Nanobody edits against a response regulator

The target is the response regulator receiver and SARP domain protein of Salisediminibacterium selenitireducens, possibly just one domain of it.

Target sequence: MRVMVVDDEILAISYMKKLVSRISAVTLVLGFDRGETALSYLEKEAVDLILLDIQMPEINGVVMAEKVNRLYPGIAVIFVTANRDCPIDDLETNVVDCLIKPVRFEHLCKTVEKYMSRNSGVR

Starting nanobody, numbered sequentially along the chain: QVQLVESGGGLVQAEGSLRLSCLVSGDISSNSLLGWYRQAPGKQREFVARILWDGGTRYADSVRGRFTISKDNSKKTLYLQMGSLQPEDTAVYYCRLIQYNSYWGQGTQVTVSS

Structure prediction before any mutation:
């Protein structure tokens, strides 16, 4: 499973990459500090899952998730946010769950297992 | 400072049509999403349709094939063409803009009589 982390805070990327790397099903972890750079990468390379911050300066994570859903419908999204109000009801198709910062490994594992049970054998 | 103003609501008979408009005052980012939501009395607000800056659209299953979302970037106006209206479509319809922040209009009432 190939995972992309998108967050405008470099320390948040580093933290999440360390947690994701502990998951045995993960074969690749990439970090991007800008949503536009992450979208450009997806034009050339595939991933299975995106861990996506909502509040980013150039593109809101909700807008990015909608673009991913339209262009790459096989890619799942998990929001990672400091806000307790997760907009999962606004995004019904490719958003699996929402994790509140700081993310614990056990919660990340449960959320990834939820994704894998929904999309097993395809990605 | 972005403001959204909906118009075009009203009373219409079942199987009729309406076109809603939403005028955006202020700047719209090329990394934006515009959408329509609705809220019937006693129910939670629900998604109807949305359009990305590049024109990509998505619809709720309950309106797919009956409603069409569109926009005119030069007029800063979002549209919802509603056809084959049913009493279940009766609600207050809200315009929404998502860019760095999320903005809502004040709503316009649509009432579909049988």
């Amino acid at each position: 499973m190939r995972v992309m982390v998108v967050d405008d805070e470099i320390l948040a990327i580093s933290y999440m990459k360390k947690l994701v790397s502990r998951i045995s099903a993960v074969t690749l972890v990439l970090g991007f500090d800008r949503g536009e750079t992450a979208l450009s990468y997806l034009e050339k390379e595939a991933v299975d899952l995106i861990l996506l911050d909502i509040q980013m300066p150039e593109i809101n994570g909700v807008v990015m998730a909608e673009k991913v859903n339209r262009l790459y419908p096989g890619i799942a999204v998990i929001f990672v946010t400091a806000n307790r109000d997760c907009p999962i009801d606004d995004l019904e198709t490719n958003v699996v769950d929402c994790l509140i910062k700081p993310v614990r490994f056990e919660h990340l594992c449960k959320t990834v297992e939820k994704y894998m049970s929904r999309n097993s054998g395809v990605r | 400072q972005v403001q959204l103003v909906e118009s075009g609501g009203g009373l219409v008979q079942a199987e009729g049509s309406l076109r809603l408009s939403c005028l955006v005052s202020g700047d719209i980012s090329s990394n934006s999403l515009l959408g329509w939501y609705r809220q019937a009395p006693g129910k939670q607000r629900e998604f109807v349709a949305r359009i990305l800056w590049d024109g990509g659209t998505r619809y709720a299953d309950s309106v797919r094939g009956r409603f069409t979302i569109s926009k005119d970037n030069s007029k800063k106006t979002l549209y919802l063409q509603m056809g084959s209206l049913q009493p279940e479509d009766t609600a207050v319809y809200y315009c929404r803009l998502i860019q760095y922040n999320s903005y809502w209009g004040q709503g316009t009432q649509v009432t579909v009589s049988s």

All structures and outcomes here are model predictions, untested by experiment.

1. Problem: Is predicted binding lower or higher after p.Gly56Trp in the binder's CDR2? Solution: Higher. Gly56 only grazes the target's helical Arg70, whereas Trp56 rests against it, and binder Asn101 gains a hydrogen bond to target Gln55. The broad indole ring probably suits arginine's long chain and flat, charged tip. This mutant becomes the parent sequence, the best design so far and the basis for comparison.

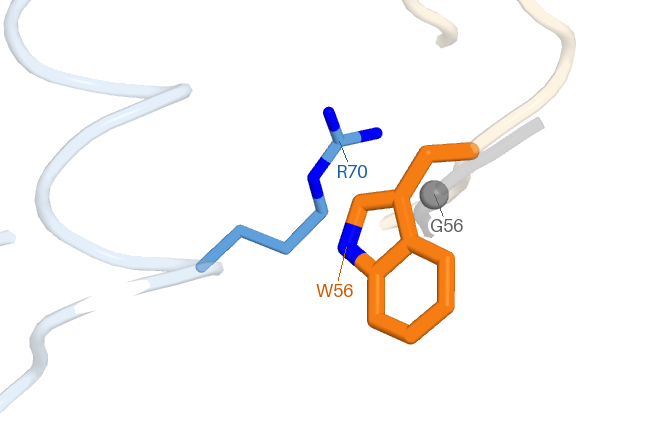
The p.Gly56Trp edit beside target Arg70, with the old side chain gray, the new one orange and target residues blue. These views use one predicted model apiece and draw its polar contacts as dashes; the description keeps to bonds found in a majority of the models.

2. Problem: Do p.Asn31Met in CDR1 and p.Tyr100Phe in CDR3 bring about stronger predicted binding than the parent sequence has? Solution: No, it weakens greatly, and no reliable complex emerges. Asn31 normally hydrogen-bonds to target Lys67 and the Glu58 backbone while touching Ile59. Tyr100 lies against target Gln55 and Met56, its backbone bonded to Asn60. Both edits remove polar groups, and either could be responsible.

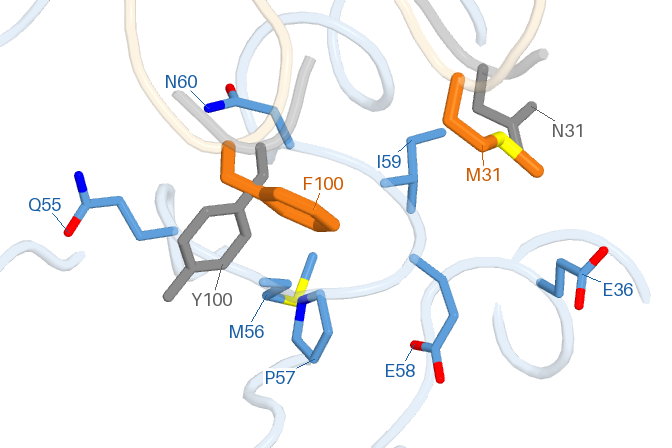
The p.Asn31Met and p.Tyr100Phe edits near target Glu36 and the Gln55 to Asn60 stretch.

3. Problem: Is p.Tyr100Met expected to damage binding? Solution: It isn't; predicted binding is stable. Met100 keeps the backbone hydrogen bond to target Asn60 but gives up Gln55 and Met56. Binder Asn101 also loses its bond to Gln55, while binder Tyr37 meets target Asp89. The tyrosine ring appears dispensable, but the parent sequence stays.

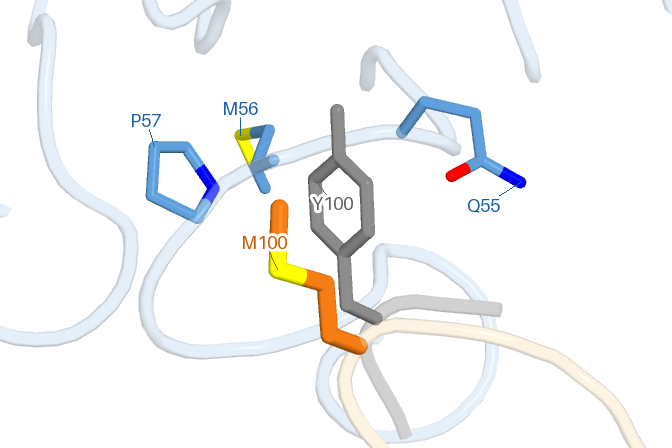
The p.Tyr100Met edit near target Gln55, Met56 and Pro57.

4. Problem: Is p.Asp54Val in CDR2, together with p.Tyr100Phe, a predicted upgrade for binding? Solution: No, it's a steep downgrade, with no dependable binding arrangement. Valine cannot reproduce the salt bridge from Asp54 to target Arg70. That is a plausible cause, but the accompanying Phe100 prevents a firm attribution.

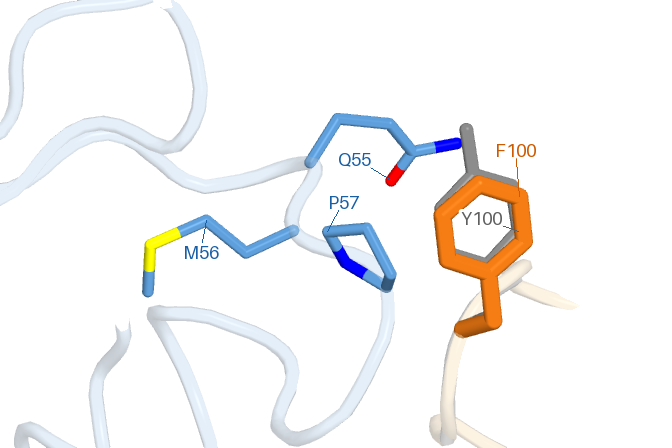
The p.Tyr100Phe edit near target Gln55, Met56 and Pro57.

5. Problem: Do p.Leu52Tyr and p.Arg58Ile, both in CDR2, reduce predicted binding? Solution: Yes, sharply; the binder finds no convincing placement. Both original residues lean on the target's helical Glu66, and Arg58 also forms a salt bridge with it and a hydrogen bond to the target's Glu92 backbone. Isoleucine can make neither bond, and tyrosine adds bulk, so both edits are suspects.

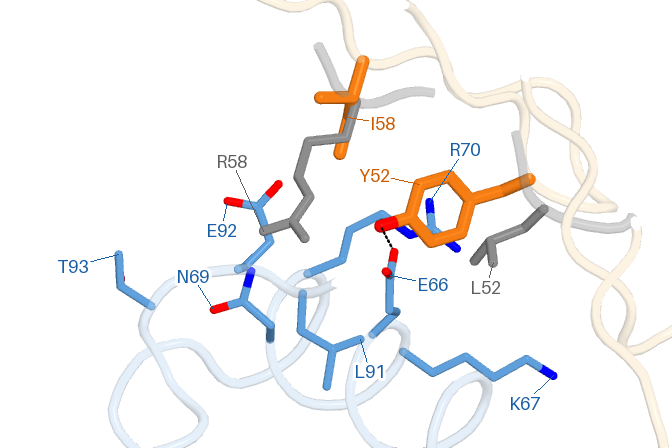
The p.Leu52Tyr and p.Arg58Ile edits near target Glu66, Arg70 and Glu92.

6. Problem: Do p.Leu33Ile in CDR1 and p.Tyr100Phe make the modelled binder stickier? Solution: No, far less sticky, and its position becomes uncertain. Leu33 sits against target Glu66, and isoleucine's branch nearer the backbone may fit poorly there. Yet every mutant with Phe100 so far has fared badly, so that edit could equally be the cause.

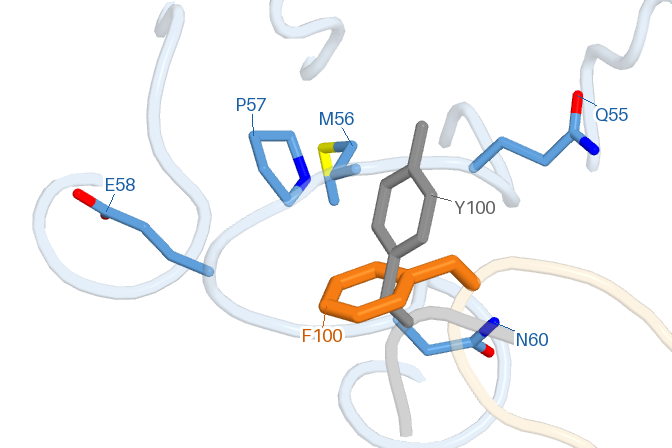
The p.Tyr100Phe edit near target Gln55, Met56, Pro57 and Asn60.

7. Problem: Is predicted binding lower or higher after p.Ile98Tyr in CDR3? Solution: Neither; essentially the same. Ile98 touches target Asn60 and Val62. Tyr98 keeps Val62 and trades Asn60 for a hydrogen bond to target Asp90, which binder Phe47 now also touches. The exchanges seem to balance, and the parent sequence keeps Ile98.

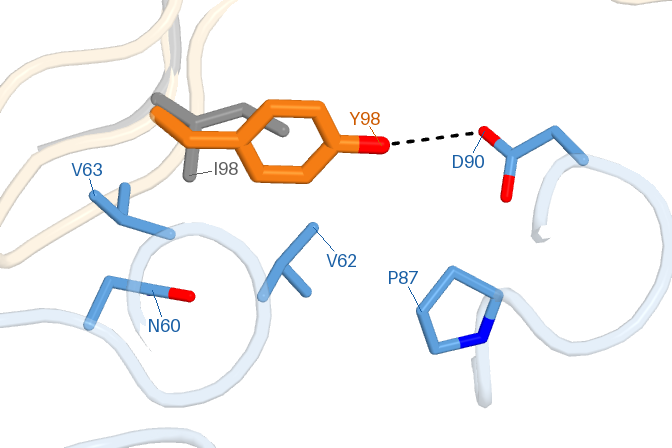
The p.Ile98Tyr edit near target Asn60, Val62, Val63 and Asp90.

8. Problem: Do p.Trp56Ser and p.Tyr100Arg bring about stronger predicted binding? Solution: No, it weakens drastically, leaving no trustworthy complex. Serine is too small to cover target Arg70 as tryptophan does, while arginine puts a positive charge where Tyr100 meets target Gln55 and Met56. The starting design docks without Trp56, which suggests that losing the indole is not the whole explanation.

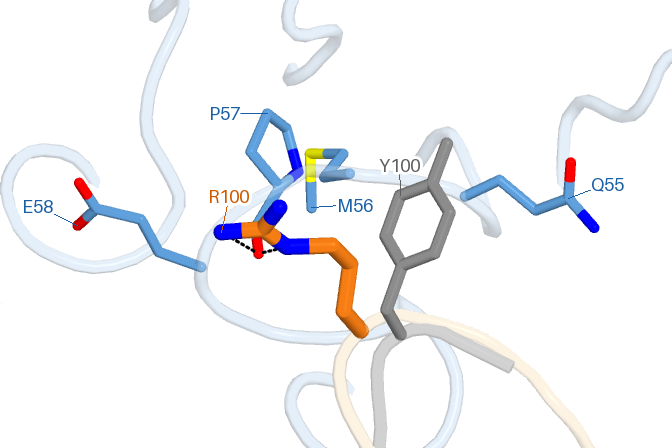
The p.Tyr100Arg edit near the target's Gln55 to Glu58 loop.

9. Problem: Is p.Tyr100His expected to damage binding? Solution: It isn't; predicted binding holds steady. His100 exchanges target Gln55, Met56 and Asn60 for Pro57, touching it and hydrogen-bonding to its backbone. Binder Asn31, Arg58 and Asp61 gain contacts with target Glu36, Thr93 and Glu92 respectively, while binder Asn101 loses Gln55. This loop apparently accepts more than one arrangement, and the parent sequence is unchanged.

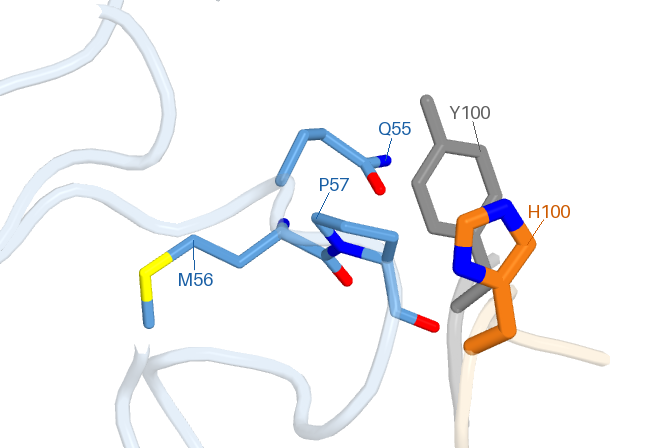
The p.Tyr100His edit near target Gln55, Met56 and Pro57.

10. Problem: Is p.Arg58Pro a predicted upgrade over the parent sequence? Solution: No, it's a major downgrade, without a credible bound structure. Proline has neither the charge to pair with target Glu66 nor a donor for the target's Glu92 backbone. It may also distort the binder's own backbone, so the lost bonds need not be the only cause.

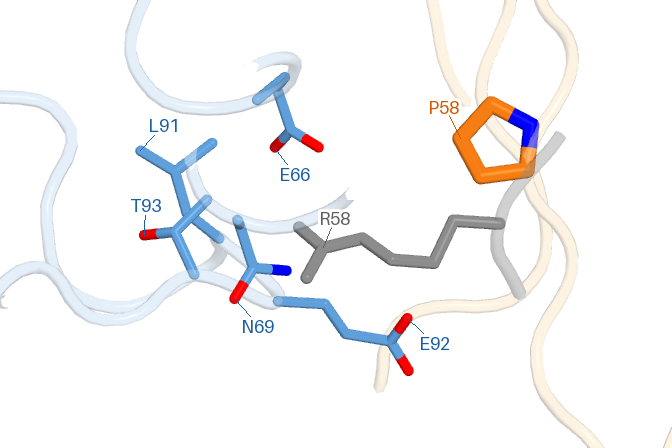
The p.Arg58Pro edit near target Glu66, Glu92 and Thr93.

11. Problem: Does p.Leu52Tyr alone reduce predicted binding? Solution: Yes, severely, and again no reliable complex forms. Leu52 fits against target Glu66, where a longer, rigid ring probably lacks room. This edit is enough to account for mutant 5, leaving the effect of Ile58 unknown.

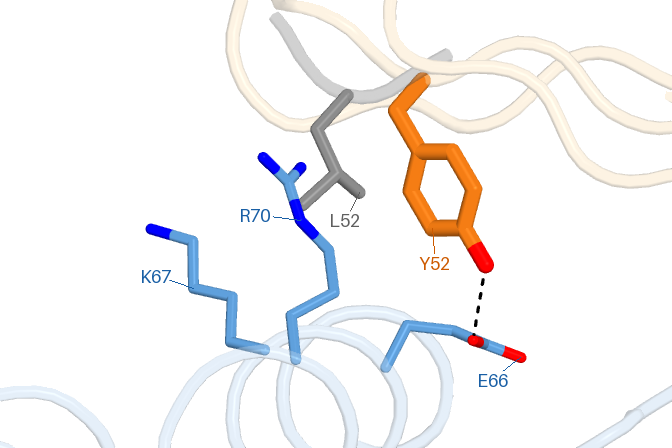
The p.Leu52Tyr edit near target Glu66, Lys67 and Arg70.

12. Problem: Do p.Arg50His in CDR2 and p.Tyr100Gln make the modelled binder stickier? Solution: Yes, stickier. His50 stays against target Glu66, replacing arginine's salt bridge with a hydrogen bond. Gln100 touches target Pro57 instead of Gln55, Met56 and Asn60. Binder Leu33 gains target Val63 and binder Asp61 gains a backbone hydrogen bond with target Glu92, although binder Asn101 loses Gln55. Smaller polar side chains may let the surfaces settle together, but neither edit can be credited alone. Both enter the parent sequence.

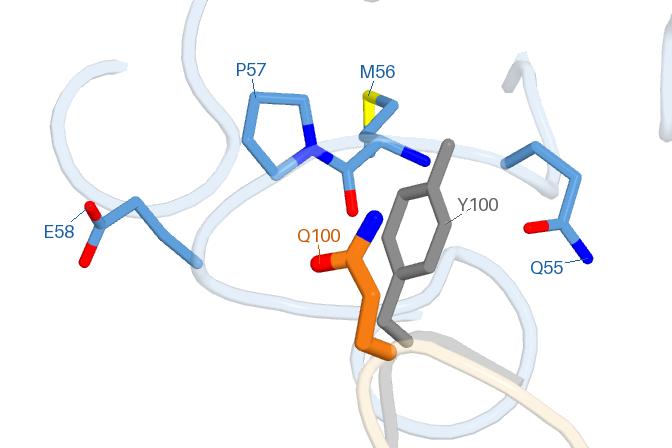
The p.Tyr100Gln edit near target Gln55, Met56, Pro57 and Glu58.

13. Problem: Is predicted binding lower or higher after p.Arg58Phe with p.Gln100Phe? Solution: Much lower, with no well-defined placement. Phe58 cannot form arginine's salt bridge with target Glu66, and Phe100 replaces the polar residue beside target Pro57. Both positions have featured in earlier large losses, so the cause remains ambiguous.

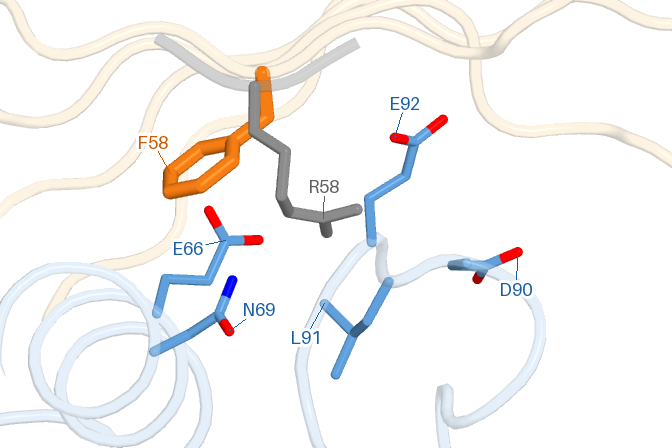
The p.Arg58Phe edit near target Glu66, Asp90 and Glu92.

14. Problem: Does p.Ser32Pro in CDR1 bring about stronger predicted binding? Solution: No, it weakens. Ser32 just brushes target Val63, and Pro32 makes no lasting contact. Neighboring Asn31 loses its hydrogen bond to target Lys67, perhaps because proline reshapes the loop. New contacts from binder Tyr37 and Arg96 to target Asp90, and from the Gln100 backbone to target Asn60, do not compensate.

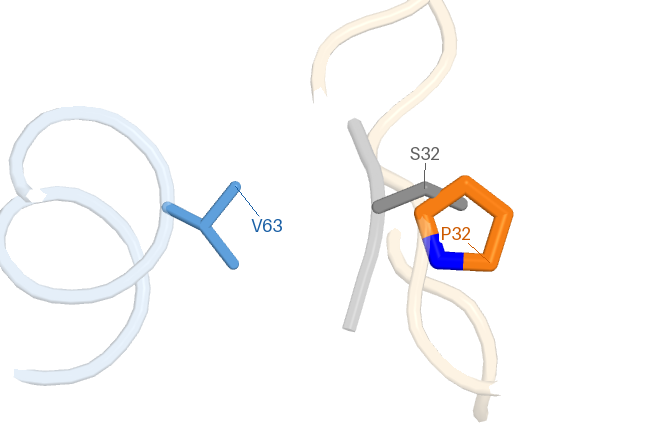
The p.Ser32Pro edit near target Val63.

15. Problem: Is p.Asn31Phe expected to damage binding? Solution: It is; predicted binding suffers badly. Phe31 still touches target Ile59 but forfeits asparagine's hydrogen bonds to target Glu36, Lys67 and the Glu58 backbone. Binder Trp53 gains target Val63 and Lys67, and Gln100 bonds to the target's Pro57 backbone, without rescuing it. Asparagine's amide, both donor and acceptor, seems important here, consistent with the Met31 mutant.

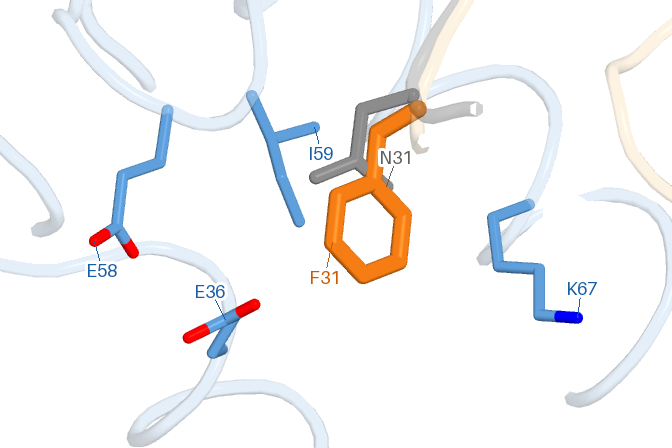
The p.Asn31Phe edit near target Glu36, Glu58, Ile59 and Lys67.

16. Problem: Is p.His50Tyr a predicted upgrade for binding? Solution: No, it's a large downgrade, and the complex becomes unreliable. His50 touches and hydrogen-bonds to target Glu66. Tyrosine can donate a hydrogen bond too, but its larger ring may misplace the donor. Since long, flexible arginine is tolerated, shape probably matters more than length.

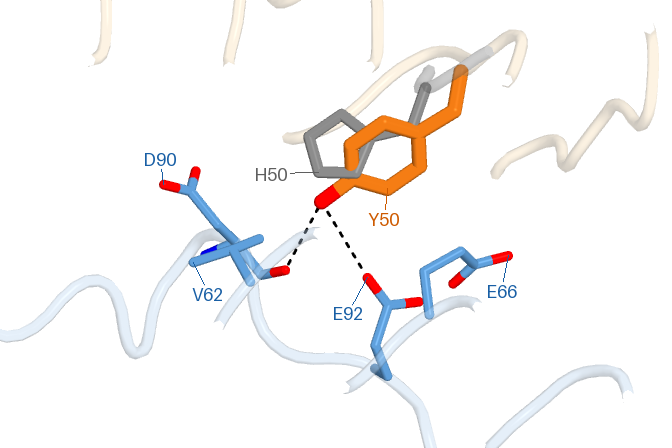
The p.His50Tyr edit near target Val62, Glu66, Asp90 and Glu92.

17. Problem: Does p.Leu33Phe reduce predicted binding? Solution: Yes, heavily, with no convincing docking. Leu33 nestles against Val63 and Glu66 on the target helix. Phenylalanine is also hydrophobic, so its wider, flat shape is the likely problem.

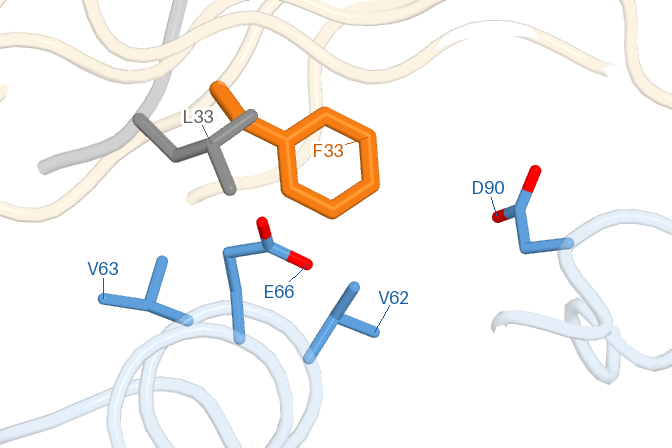
The p.Leu33Phe edit near target Val62, Val63 and Glu66.

18. Problem: Do p.Ile98Val and p.Gln99Thr in CDR3 make the modelled binder stickier? Solution: No, much less sticky, with no settled binding position. Ile98 covers target Asn60, Val62 and Val63, while Gln99 only skims Asn60. Valine may be too short, given that the larger Tyr98 is tolerated, but threonine could instead disturb the loop.

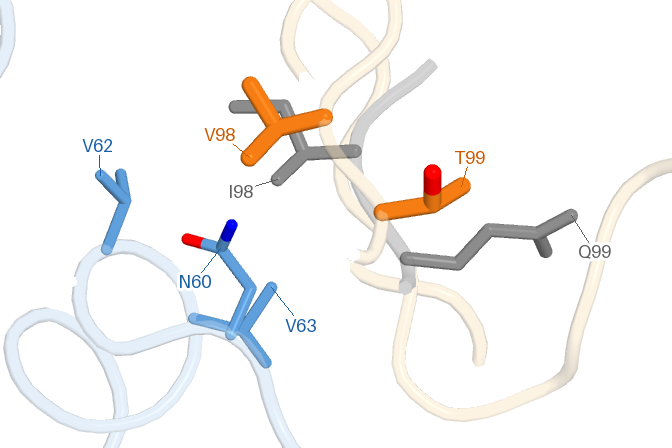
The p.Ile98Val and p.Gln99Thr edits near target Asn60, Val62 and Val63.

19. Problem: Is predicted binding lower or higher after p.Arg96Thr in CDR3? Solution: Higher. Arg96 pairs with target Asp90 in the starting design but has no persistent target contact in the parent sequence, and Thr96 has none either. The contacts therefore do not explain the gain. The edit is kept.

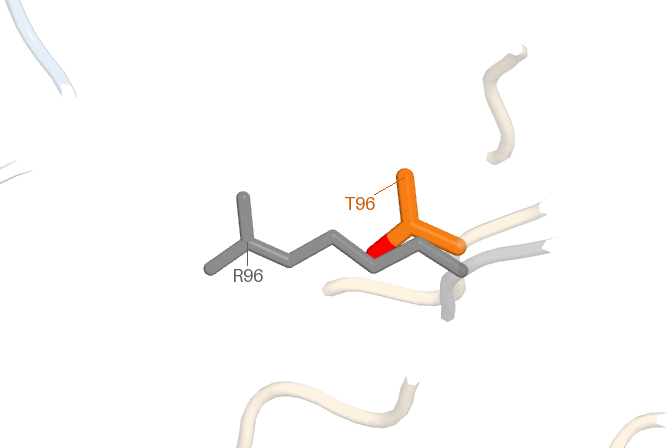
The p.Arg96Thr edit, with no target residue close enough to be drawn.

The best design overall carries p.Arg50His, p.Gly56Trp, p.Arg96Thr and p.Tyr100Gln. It is predicted to bind far better than the starting nanobody, with moderate confidence in the modelled interface.

Final sequence: QVQLVESGGGLVQAEGSLRLSCLVSGDISSNSLLGWYRQAPGKQREFVAHILWDGWTRYADSVRGRFTISKDNSKKTLYLQMGSLQPEDTAVYYCTLIQQNSYWGQGTQVTVSS

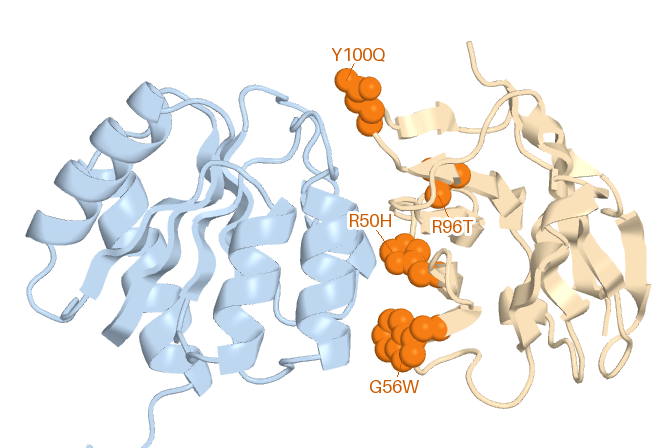
The final complex, with the target pale blue, the binder pale orange and side chains that differ from the start as orange spheres.

What does this target want from a binder? The predictions favor a close fit around its Val62 to Arg70 helical surface. Target Glu66 is central, met by the binder's aliphatic Leu33 and Leu52, hydrogen-bonding His50 and positively charged Arg58. Target Arg70 takes a broad aromatic ring at binder position 56 and pairs with acidic Asp54. Binder Asn31 supplies a small amide for target Glu36 and the Glu58 backbone, and position 98 suits a sizeable side chain, isoleucine or tyrosine, against target Val62. Position 100 is more accommodating, and threonine is preferred to arginine at 96.

The predictions disfavor phenylalanine at binder positions 31 and 33, tyrosine at 50 and 52, and proline at 32 and 58. Phe100 also warrants caution: every mutant carrying it fares far worse, though it never appears as the only edit.